# Swapping side chains in a minibinder against a bacterial response regulator

Target, a bacterial response regulator: MYTVLVLDDEESIRILYREELEEAGYRVLCAATTEQAWEILEKHEIHAVILDIKLRGESGLQFLQDLARTRRDLPVVLSTAYSSFKTDYSAWLADAYVVKSGSLDELKGELGRVLERRYGGLRDQ

Starting binder: GLPFPLTEEEEKEFDRKLRELMEFWGEHKALVEGDEDYEELLEEDKKRFESIMKYFRERAEARQ

The predicted pose of the binder on its target:
Amino acid sequence: MYTVLVLDDEESIRILYREELEEAGYRVLCAATTEQAWEILEKHEIHAVILDIKLRGESGLQFLQDLARTRRDLPVVLSTAYSSFKTDYSAWLADAYVVKSGSLDELKGELGRVLERRYGGLRDQ
Amino acid sequence: GLPFPLTEEEEKEFDRKLRELMEFWGEHKALVEGDEDYEELLEEDKKRFESIMKYFRERAEARQ
């Protein structure tokens, strides 16, 4: 069973993502701030992070940059409503991105893909 | 929302190039064990990104 961290400052998004991902068979931990996310990462085994680039009062891209350096094997899926990230190199340190929409099918697909790539071979050995 | 005017076909190509960059990075970062080698890989990846940006910016400018 995979544990996923959702970092998004919007409560409605955290509730929606938790419900959909738990129904899909994941354990889900949520954070509203990067400080909370770091605490969760220190205290729990996390297999992937779903990250909103735009966080109130914080830089989601700076968090991504720090995470990519310190947790090199941890898959990150960006979940964003905006395309302005495309010219910021830091965004491309993630393993996948999805554009926020009314359906989480793309998110679940990309999440499954990055998890299988990272962990799938180890479980079959 | 790009900072330079691309055609629809150019935007699709741009997006494809950036996704390829992201996948290449994800595959290669997992193979790097040392901080110095990580910094080298990161710098090369950033240069590839900048080349993509330069290419599409110049194509947009050449059309004007």
């Amino acid at each position: 069973m995979y544990t996923v961290l959702v970092l998004d400052d919007e409560e409605s998004i955290r509730i929606l993502y938790r419900e959909e991902l738990e129904e899909a068979g994941y354990r889900v931990l949520c954070a509203a701030t990067t400080e909370q996310a770091w605490e969760i990462l220190e205290k729990h085994e996390i297999h992937a992070v779903i990250l909103d680039i735009k966080l109130r009062g914080e830089s989601g891209l700076q968090f991504l940059q720090d995470l990519a350096r310190t947790r090199r094997d941890l898959p990150v899926v960006l979940s964003t409503a905006y395309s302005s990230f495309k010219t910021d190199y830091s965004a491309w340190l993630a393993d996948a991105y999805v554009v926020k929409s009314g359906s989480l099918d793309e998110l679940k697909g990309e999440l499954g893909r990055v998890l299988e790539r990272r962990y799938g071979g180890l479980r079959d050995q | 929302g790009l900072p330079f005017p691309l055609t629809e076909e150019e935007e699709k190509e741009f997006d494809r190039k950036l996704r390829e960059l992201m996948e290449f990075w994800g595959e290669h970062k997992a193979l790097v064990e040392g901080d110095e080698d990580y910094e080298e890989l990161l710098e090369e990846d950033k240069k590839r990104f900048e080349s993509i940006m330069k290419y599409f910016r110049e194509r947009a400018e050449a059309r004007q």

All structures here are computed models of binder and target, and all outcomes are predicted from them rather than measured.

## Variant 1

Should I prioritize Asp35Tyr with Leu42Tyr when choosing which binders to make?

No particular reason; predicted binding is about the same. In the binder's second helix, Tyr35 gives up a salt bridge to target Arg72, while Tyr42 keeps contact with target Tyr89, reaches Leu93 and hydrogen-bonds to Gln65. Loss and gain may cancel. The starting binder remains the template, the design that receives the next swap.

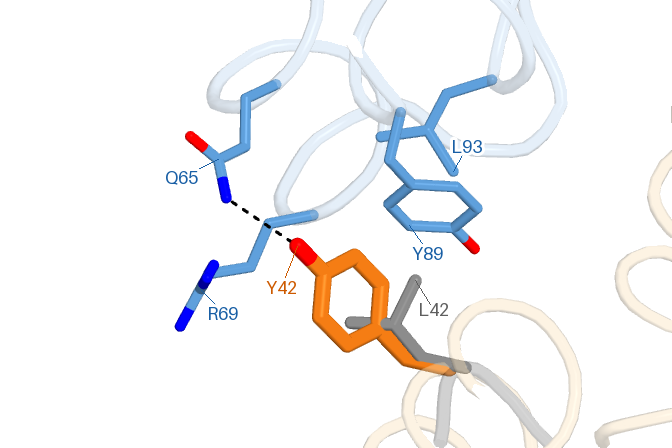
Leu42Tyr, with the old side chain in gray, the new one in orange, and target Gln65, Arg69, Tyr89 and Leu93 in blue. In every panel, a dashed line is a polar contact in that particular model; the text counts only contacts that most of the models share.

## Variant 2

Up, down, or flat: binding after Gly34Ser?

Flat, by prediction. This binder loop position only grazes target Arg72 as either glycine or serine, so the added hydroxyl seems to find little to do. The template stays.

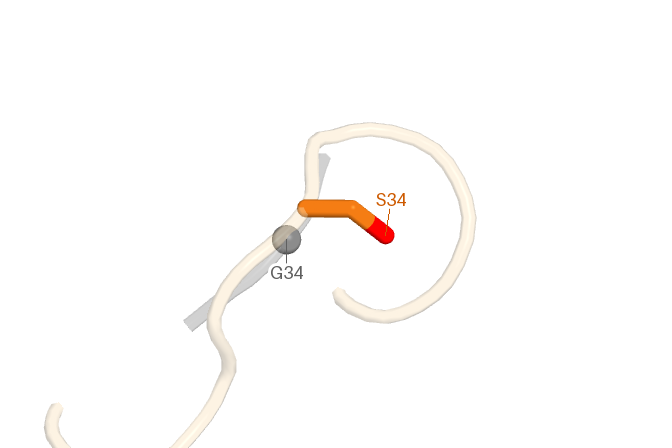
Gly34Ser, with no target residue near enough to be drawn.

## Variant 3

What does Lys29Arg do to binding?

It enhances predicted binding. Lys29, in the binder's first helix, forms a salt bridge with target Asp95. Arginine keeps it, lies against target Arg72 and hydrogen-bonds to the backbone of Arg71, Arg72 and Leu74. Its broad guanidinium group probably suits the carbonyls of this target loop.

Elsewhere, binder Arg19 gains a salt bridge to target Glu110, and binder Tyr38 loses a hydrogen bond to the backbone of target Ala68. Arg29 joins the template.

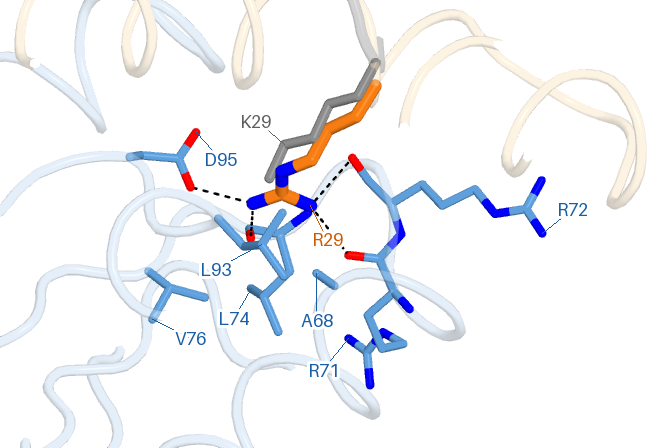
Lys29Arg among target residues including Arg71, Arg72, Leu74 and Asp95.

## Variant 4

Should I prioritize a binder carrying Lys46Met?

No, deprioritize it; predicted binding falls. Both side chains rest against target Tyr89 from the second helix, so the local contact does not explain the drop. Losses farther away may matter: binder Arg19, Arg29 and Ala30 let go of target Glu110, Arg71 and Asp73, respectively, although other contacts form. The template keeps Lys46.

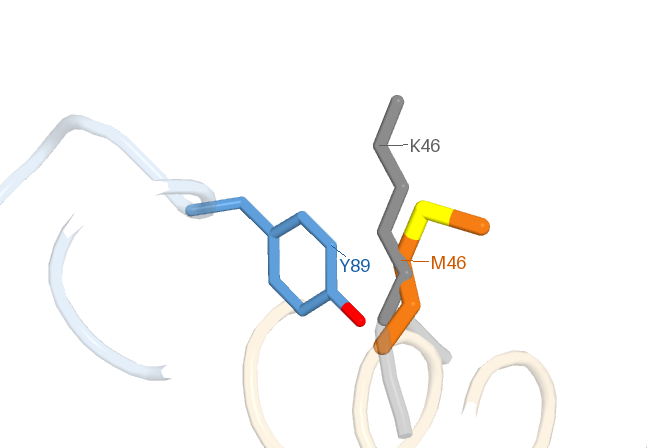
Lys46Met beside target Tyr89.

## Variant 5

Up, down, or flat: binding after Met22Phe with Asp35Gln?

Far down, in the prediction. In the template, Met22 of the first helix nestles against target Trp92, Asp95 and Ala96, and binder Asp35 pairs with target Arg72. The variant cannot be placed reliably on the target, so its contacts are unknown. A rigid ring may not fit where flexible methionine does, but the charge at position 35 disappears too, and neither swap is tested alone. Both are dropped.

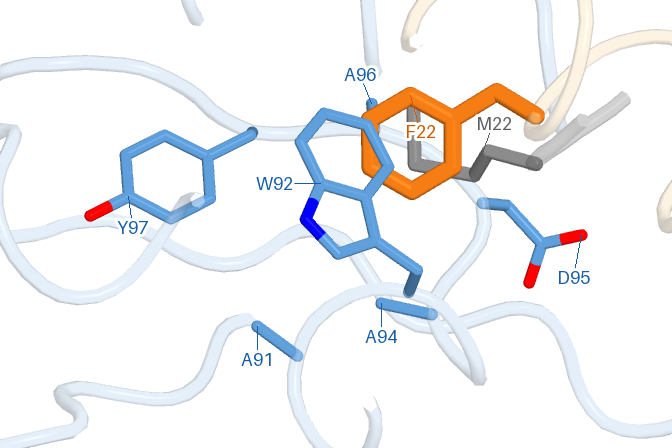
Met22Phe with target Ala91, Trp92, Ala94, Asp95, Ala96 and Tyr97.

## Variant 6

What does Leu42Met do to binding?

It leaves predicted binding about unchanged. Binder Leu42 leans on target Tyr89, whereas Met42 reaches target Arg69 and Leu93 and hydrogen-bonds to Tyr89 through its backbone. Meanwhile, binder Arg19 trades target Glu110 for Tyr97. Contacts seem to be rearranged without net benefit, and the template keeps Leu42.

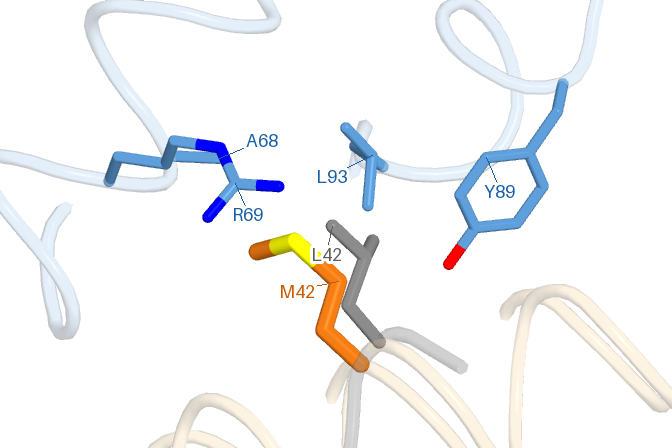
Leu42Met near target Ala68, Arg69, Tyr89 and Leu93.

## Variant 7

Should I prioritize Glu23Asp with Asp45Phe?

Yes, prioritize the pair; predicted binding rises. In the binder's first helix, Glu23 only brushes target Arg113 and Arg117, while the shorter Asp23 forms salt bridges with both. In the second helix, Phe45 gives up aspartate's hydrogen bond to target Tyr89 but spreads across Tyr89, Trp92 and Leu93, a largely nonpolar patch that should suit a ring. Either swap could supply the gain, and both enter the template.

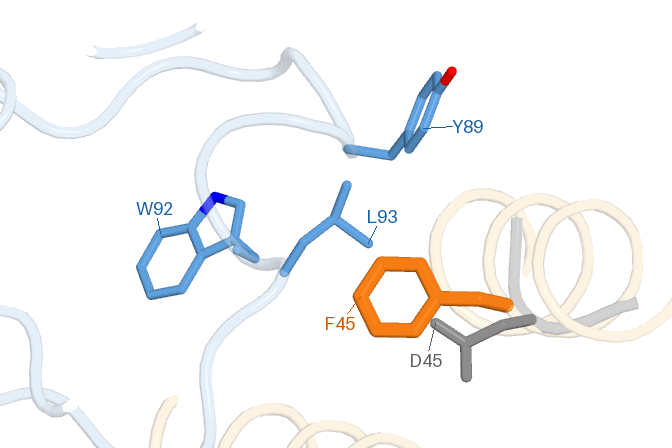
Asp45Phe facing target Tyr89, Trp92 and Leu93.

## Variant 8

Up, down, or flat: binding after Arg19Met with Glu27Tyr?

Down, as modelled. Binder Arg19 forms salt bridges with target Glu106 and Glu110, lies along Tyr97 and hydrogen-bonds to its backbone; methionine merely skims target Trp92. Also in the first helix, Glu27 pairs with target Arg117, while tyrosine finds no lasting partner. Each swap removes charge pairing, so either may contribute. Neither is kept.

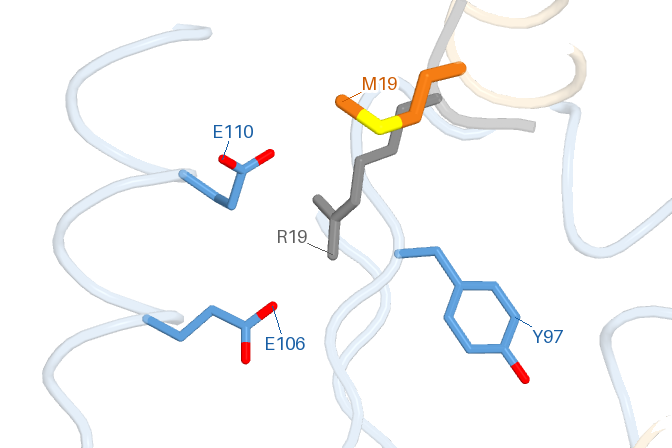
Arg19Met with target Tyr97, Glu106 and Glu110.

## Variant 9

What do Tyr38Phe and Phe45Trp together do to binding?

They impair predicted binding. In the binder's second helix, Phe38 still meets target Ala68, Arg69 and Arg72, but loses tyrosine's hydrogen bond to the Arg69 backbone. Binder Trp45 covers the same residues as phenylalanine, adding bulk without new partners. A backbone hydrogen bond between binder Ala30 and target Arg72 also goes. Lost bonds or crowding could be responsible, and the template stands.

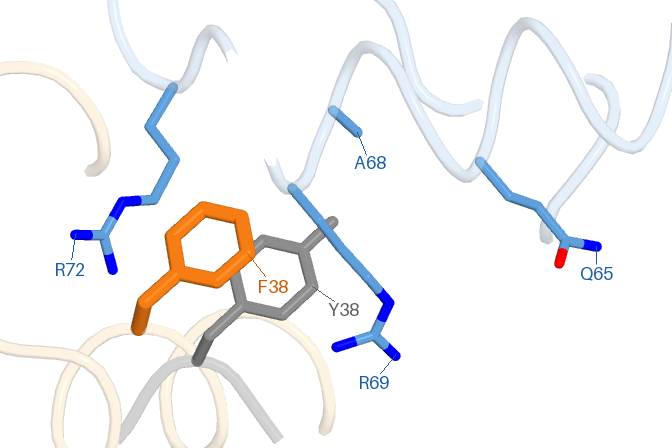
Tyr38Phe beside target Gln65, Ala68, Arg69 and Arg72.

## Variant 10

Should I prioritize the reversal Arg29Lys?

No particular reason; predicted binding hardly changes. Binder Lys29 loses the hydrogen bond to the backbone of target Arg71, but keeps those to Arg72 and Leu74 and the salt bridge with Asp95. Binder Ala30 slips off the target loop. Lysine makes backbone bonds here that it lacks in the starting binder, which may be why arginine's advantage in variant 3 does not recur. Arg29 stays.

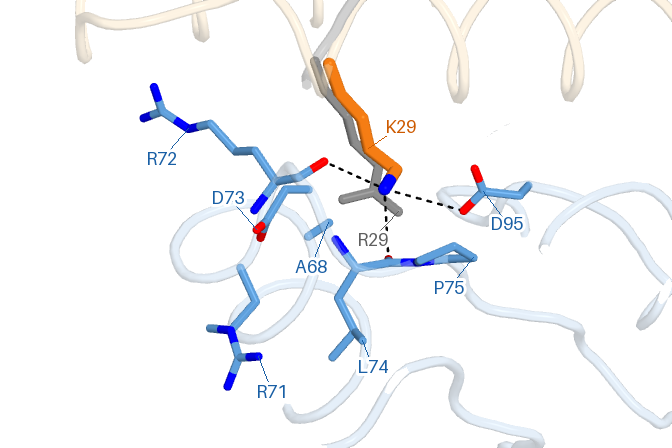
Arg29Lys near target residues including Arg71, Arg72, Leu74 and Asp95.

## Variant 11

Up, down, or flat: binding after Ala30Met with Lys46Arg?

Flat, as computed. In the binder's first helix, Met30 still touches target Asp73 but lacks alanine's backbone hydrogen bond with Arg72. Binder Arg46 rests on target Tyr89 as lysine does and, unlike the methionine of variant 4, preserves the positive charge, which may help it be tolerated. Neither swap is adopted.

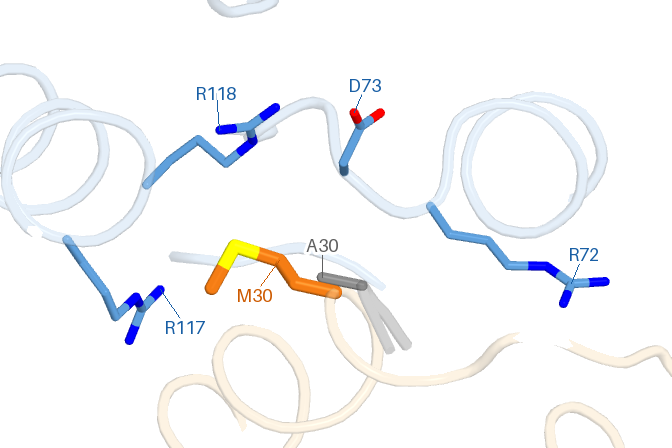
Ala30Met with target Arg72, Asp73, Arg117 and Arg118.

## Variant 12

What do Gly26Gln and Phe49Gln together do to binding?

They severely impair predicted binding. Phe49, in the binder's second helix, spans target Thr87, Asp88, Tyr89 and Trp92. Glutamine retains only Tyr89 and Trp92, adding a hydrogen bond to the Tyr89 backbone, and binder Phe45 loses that tyrosine. In the first helix, Gln26 presses against target Asp95, which glycine scarcely reaches.

Losing the ring, crowding position 26, or both may outweigh new contacts from binder Phe14, Leu21 and Ile52 to target Trp92. The template is unchanged.

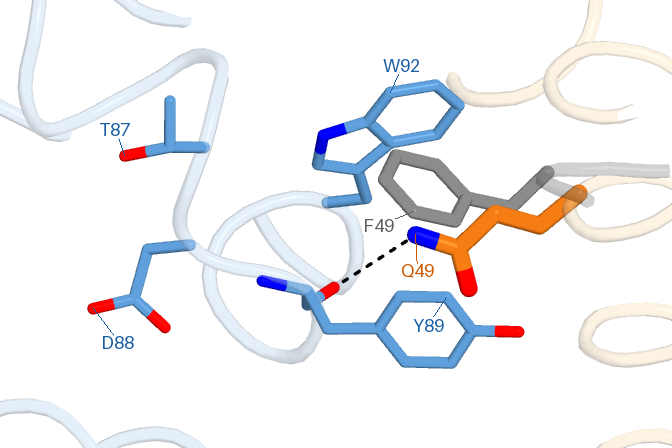
Phe49Gln facing target Thr87, Asp88, Tyr89 and Trp92.

## Variant 13

Should I prioritize Arg29Thr when choosing binders to make?

No, deprioritize it; predicted binding falls sharply. Binder Thr29 hardly reaches target Arg72, and both the salt bridge to Asp95 and the hydrogen bonds to the loop backbone vanish. Binder Ala30 and Gly34 also lose their backbone bonds to target Arg72. Since lysine serves in this template, the position appears to need a long, positively charged side chain. Arg29 is retained.

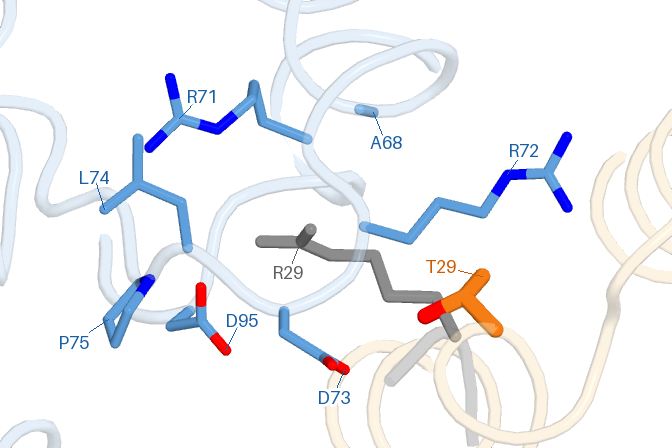
Arg29Thr near target residues including Arg71, Arg72, Leu74 and Asp95.

## Variant 14

Up, down, or flat: binding after Ala30Trp?

Down, by prediction. Binder Trp30 keeps contact with target Asp73 and extends to Arg117 and Arg118, but loses the backbone hydrogen bond with Arg72. That bond also disappears in variants 10 and 11 without evident cost, so the ring's bulk is a likelier cause. The template keeps Ala30.

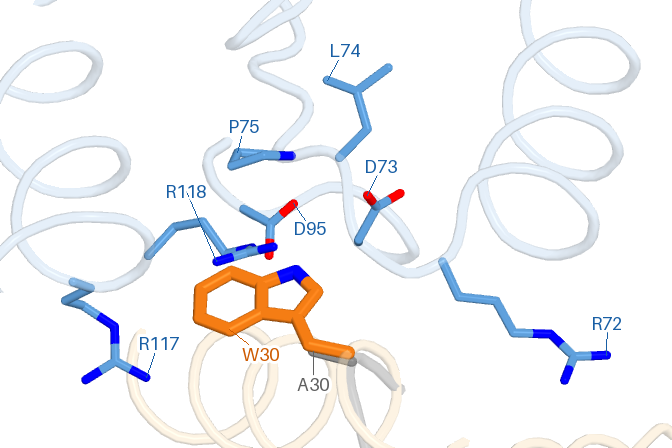
Ala30Trp among target residues including Arg72, Asp73, Arg117 and Arg118.

## Variant 15

What does Arg19Ile do to binding?

It impairs predicted binding. Binder Ile19 makes no stable contact, forfeiting arginine's hold on target Tyr97, Glu106 and Glu110, and binder Met22 loses target Ala94. This lone swap supports what variant 8 suggests: a nonpolar residue is a poor substitute for a long, positive one facing these glutamates. Arg19 stays.

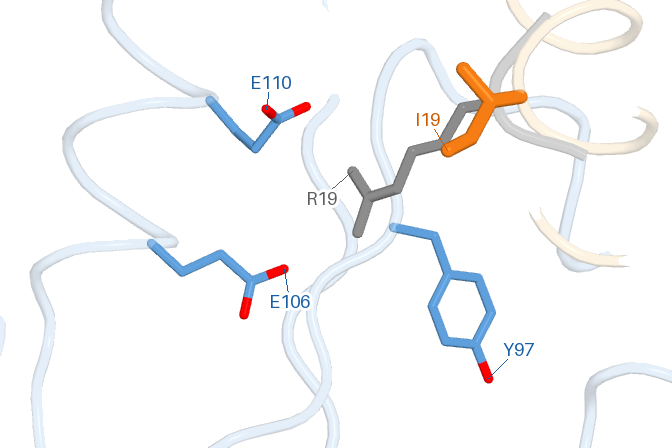
Arg19Ile with target Tyr97, Glu106 and Glu110.

## Variant 16

Should I prioritize Leu18Tyr with Ala30Ile?

No, deprioritize the pair; predicted binding falls steeply. Leu18, in the binder's first helix, touches target Trp92, and tyrosine adds Lys86 and Tyr97. Binder Phe14, Leu21 and Ile52 also reach that tryptophan. Binder Ile30 keeps target Asp73 but loses the backbone bond with Arg72. These contacts, mostly gains, do not explain so large a drop, though either bulkier residue might strain the fit. Both are discarded.

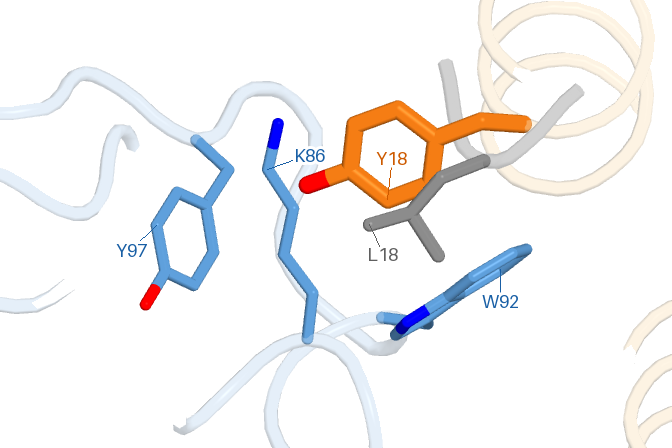
Leu18Tyr beside target Lys86, Trp92 and Tyr97.

## Variant 17

Up, down, or flat: binding after Phe45Asn?

Far down, as modelled. Binder Asn45 hydrogen-bonds to target Tyr89 but abandons the ring's coverage of Tyr89, Trp92 and Leu93. New backbone hydrogen bonds from binder Leu42 and Lys46 to target Tyr89 apparently cannot compensate. This swap isolates position 45 and suggests that covering the nonpolar patch matters more than bonding to its edge. Phe45 remains.

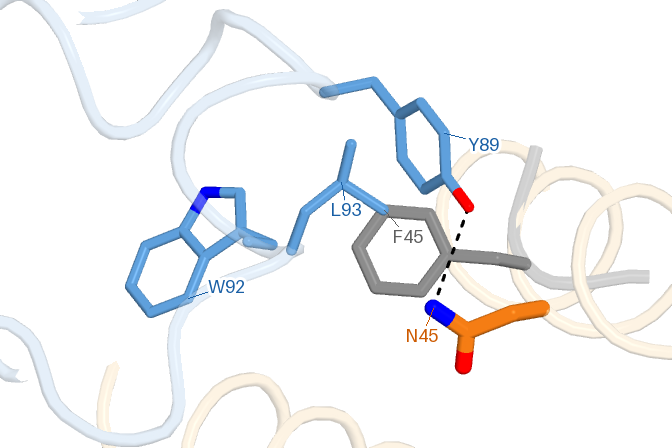
Phe45Asn facing target Tyr89, Trp92 and Leu93.

## Variant 18

What do Glu11Asp and Glu33Met together do to binding?

They leave predicted binding about the same. Position 11, in the binder's first helix, has no persistent partner with either acid. In the binder's loop, Met33 loses a backbone hydrogen bond to target Arg72, while binder Gly1 gains one to target Ser83. These changes look peripheral, and neither swap is carried forward.

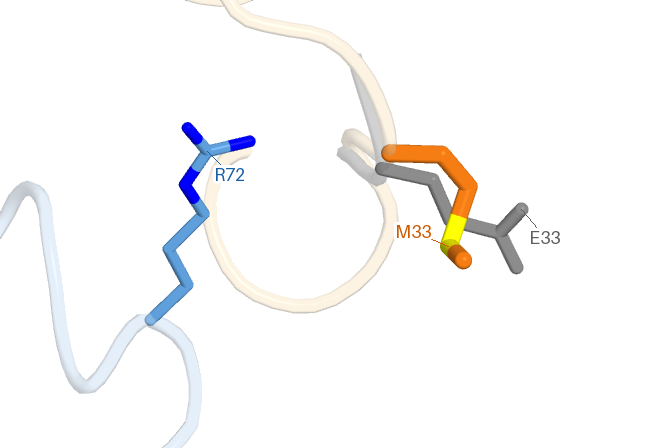
Glu33Met near target Arg72.

## Variant 19

Should I prioritize a binder carrying Leu18Gln?

Yes, prioritize it; predicted binding rises. Binder Gln18 lies against target Trp92, just as leucine does. Its neighbors change: binder Phe14 now meets target Lys86 and Trp92, and binder Leu21 reaches Trp92 too. The slimmer glutamine may let them settle closer. However, those Trp92 contacts also appear in variants 12 and 16, so they cannot be the whole explanation. Gln18 joins the template.

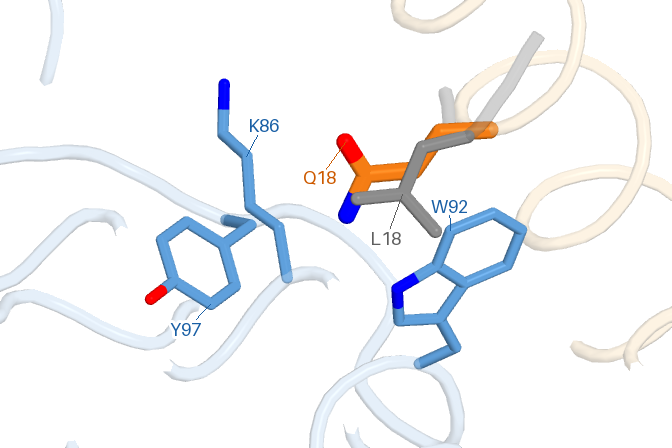
Leu18Gln beside target Lys86, Trp92 and Tyr97.

## What this target wants from a binder

The best design overall carries Leu18Gln, Glu23Asp, Lys29Arg and Asp45Phe. Its interface is modelled with confidence, and it is predicted to bind far better than the starting binder.

Final binder: GLPFPLTEEEEKEFDRKQRELMDFWGEHRALVEGDEDYEELLEEFKKRFESIMKYFRERAEARQ

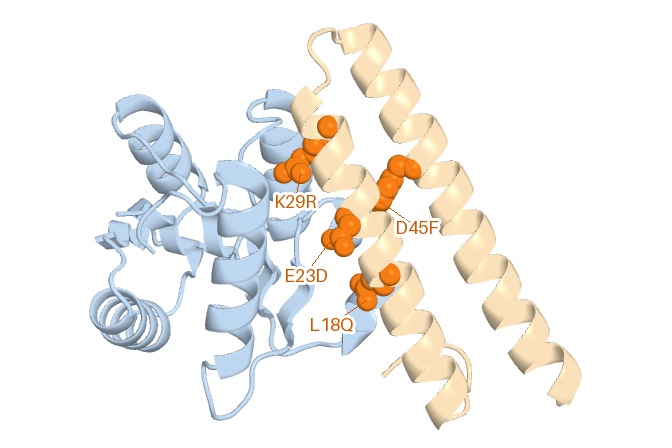
The whole final complex, with the target in pale blue, the binder in pale orange and the side chains that differ from the start as orange spheres.

The predictions favor nonpolar cover over target Tyr89, Trp92 and Leu93. The clearest case is phenylalanine at binder position 45. Binder Phe49 and Met22 also look worth keeping, as does Tyr38 beside target Arg69, though their evidence comes from paired swaps. At binder position 18, glutamine is favored over leucine.

Around that patch, the predictions favor complementary charges. Binder position 29 calls for arginine, or lysine in the later template, to reach target Asp95 and the nearby loop backbone. Binder Arg19 suits target Glu110, and binder Asp23 pairs with target Arg113 and Arg117, although its own contribution is untested. At binder position 46, lysine fares better than methionine.

The predictions disfavor a short side chain at binder position 29, nonpolar ones at 19, a small polar one at 45 and tryptophan at 30. They also discourage adding bulk merely to touch more of the target, since extra contacts can accompany weaker predicted binding.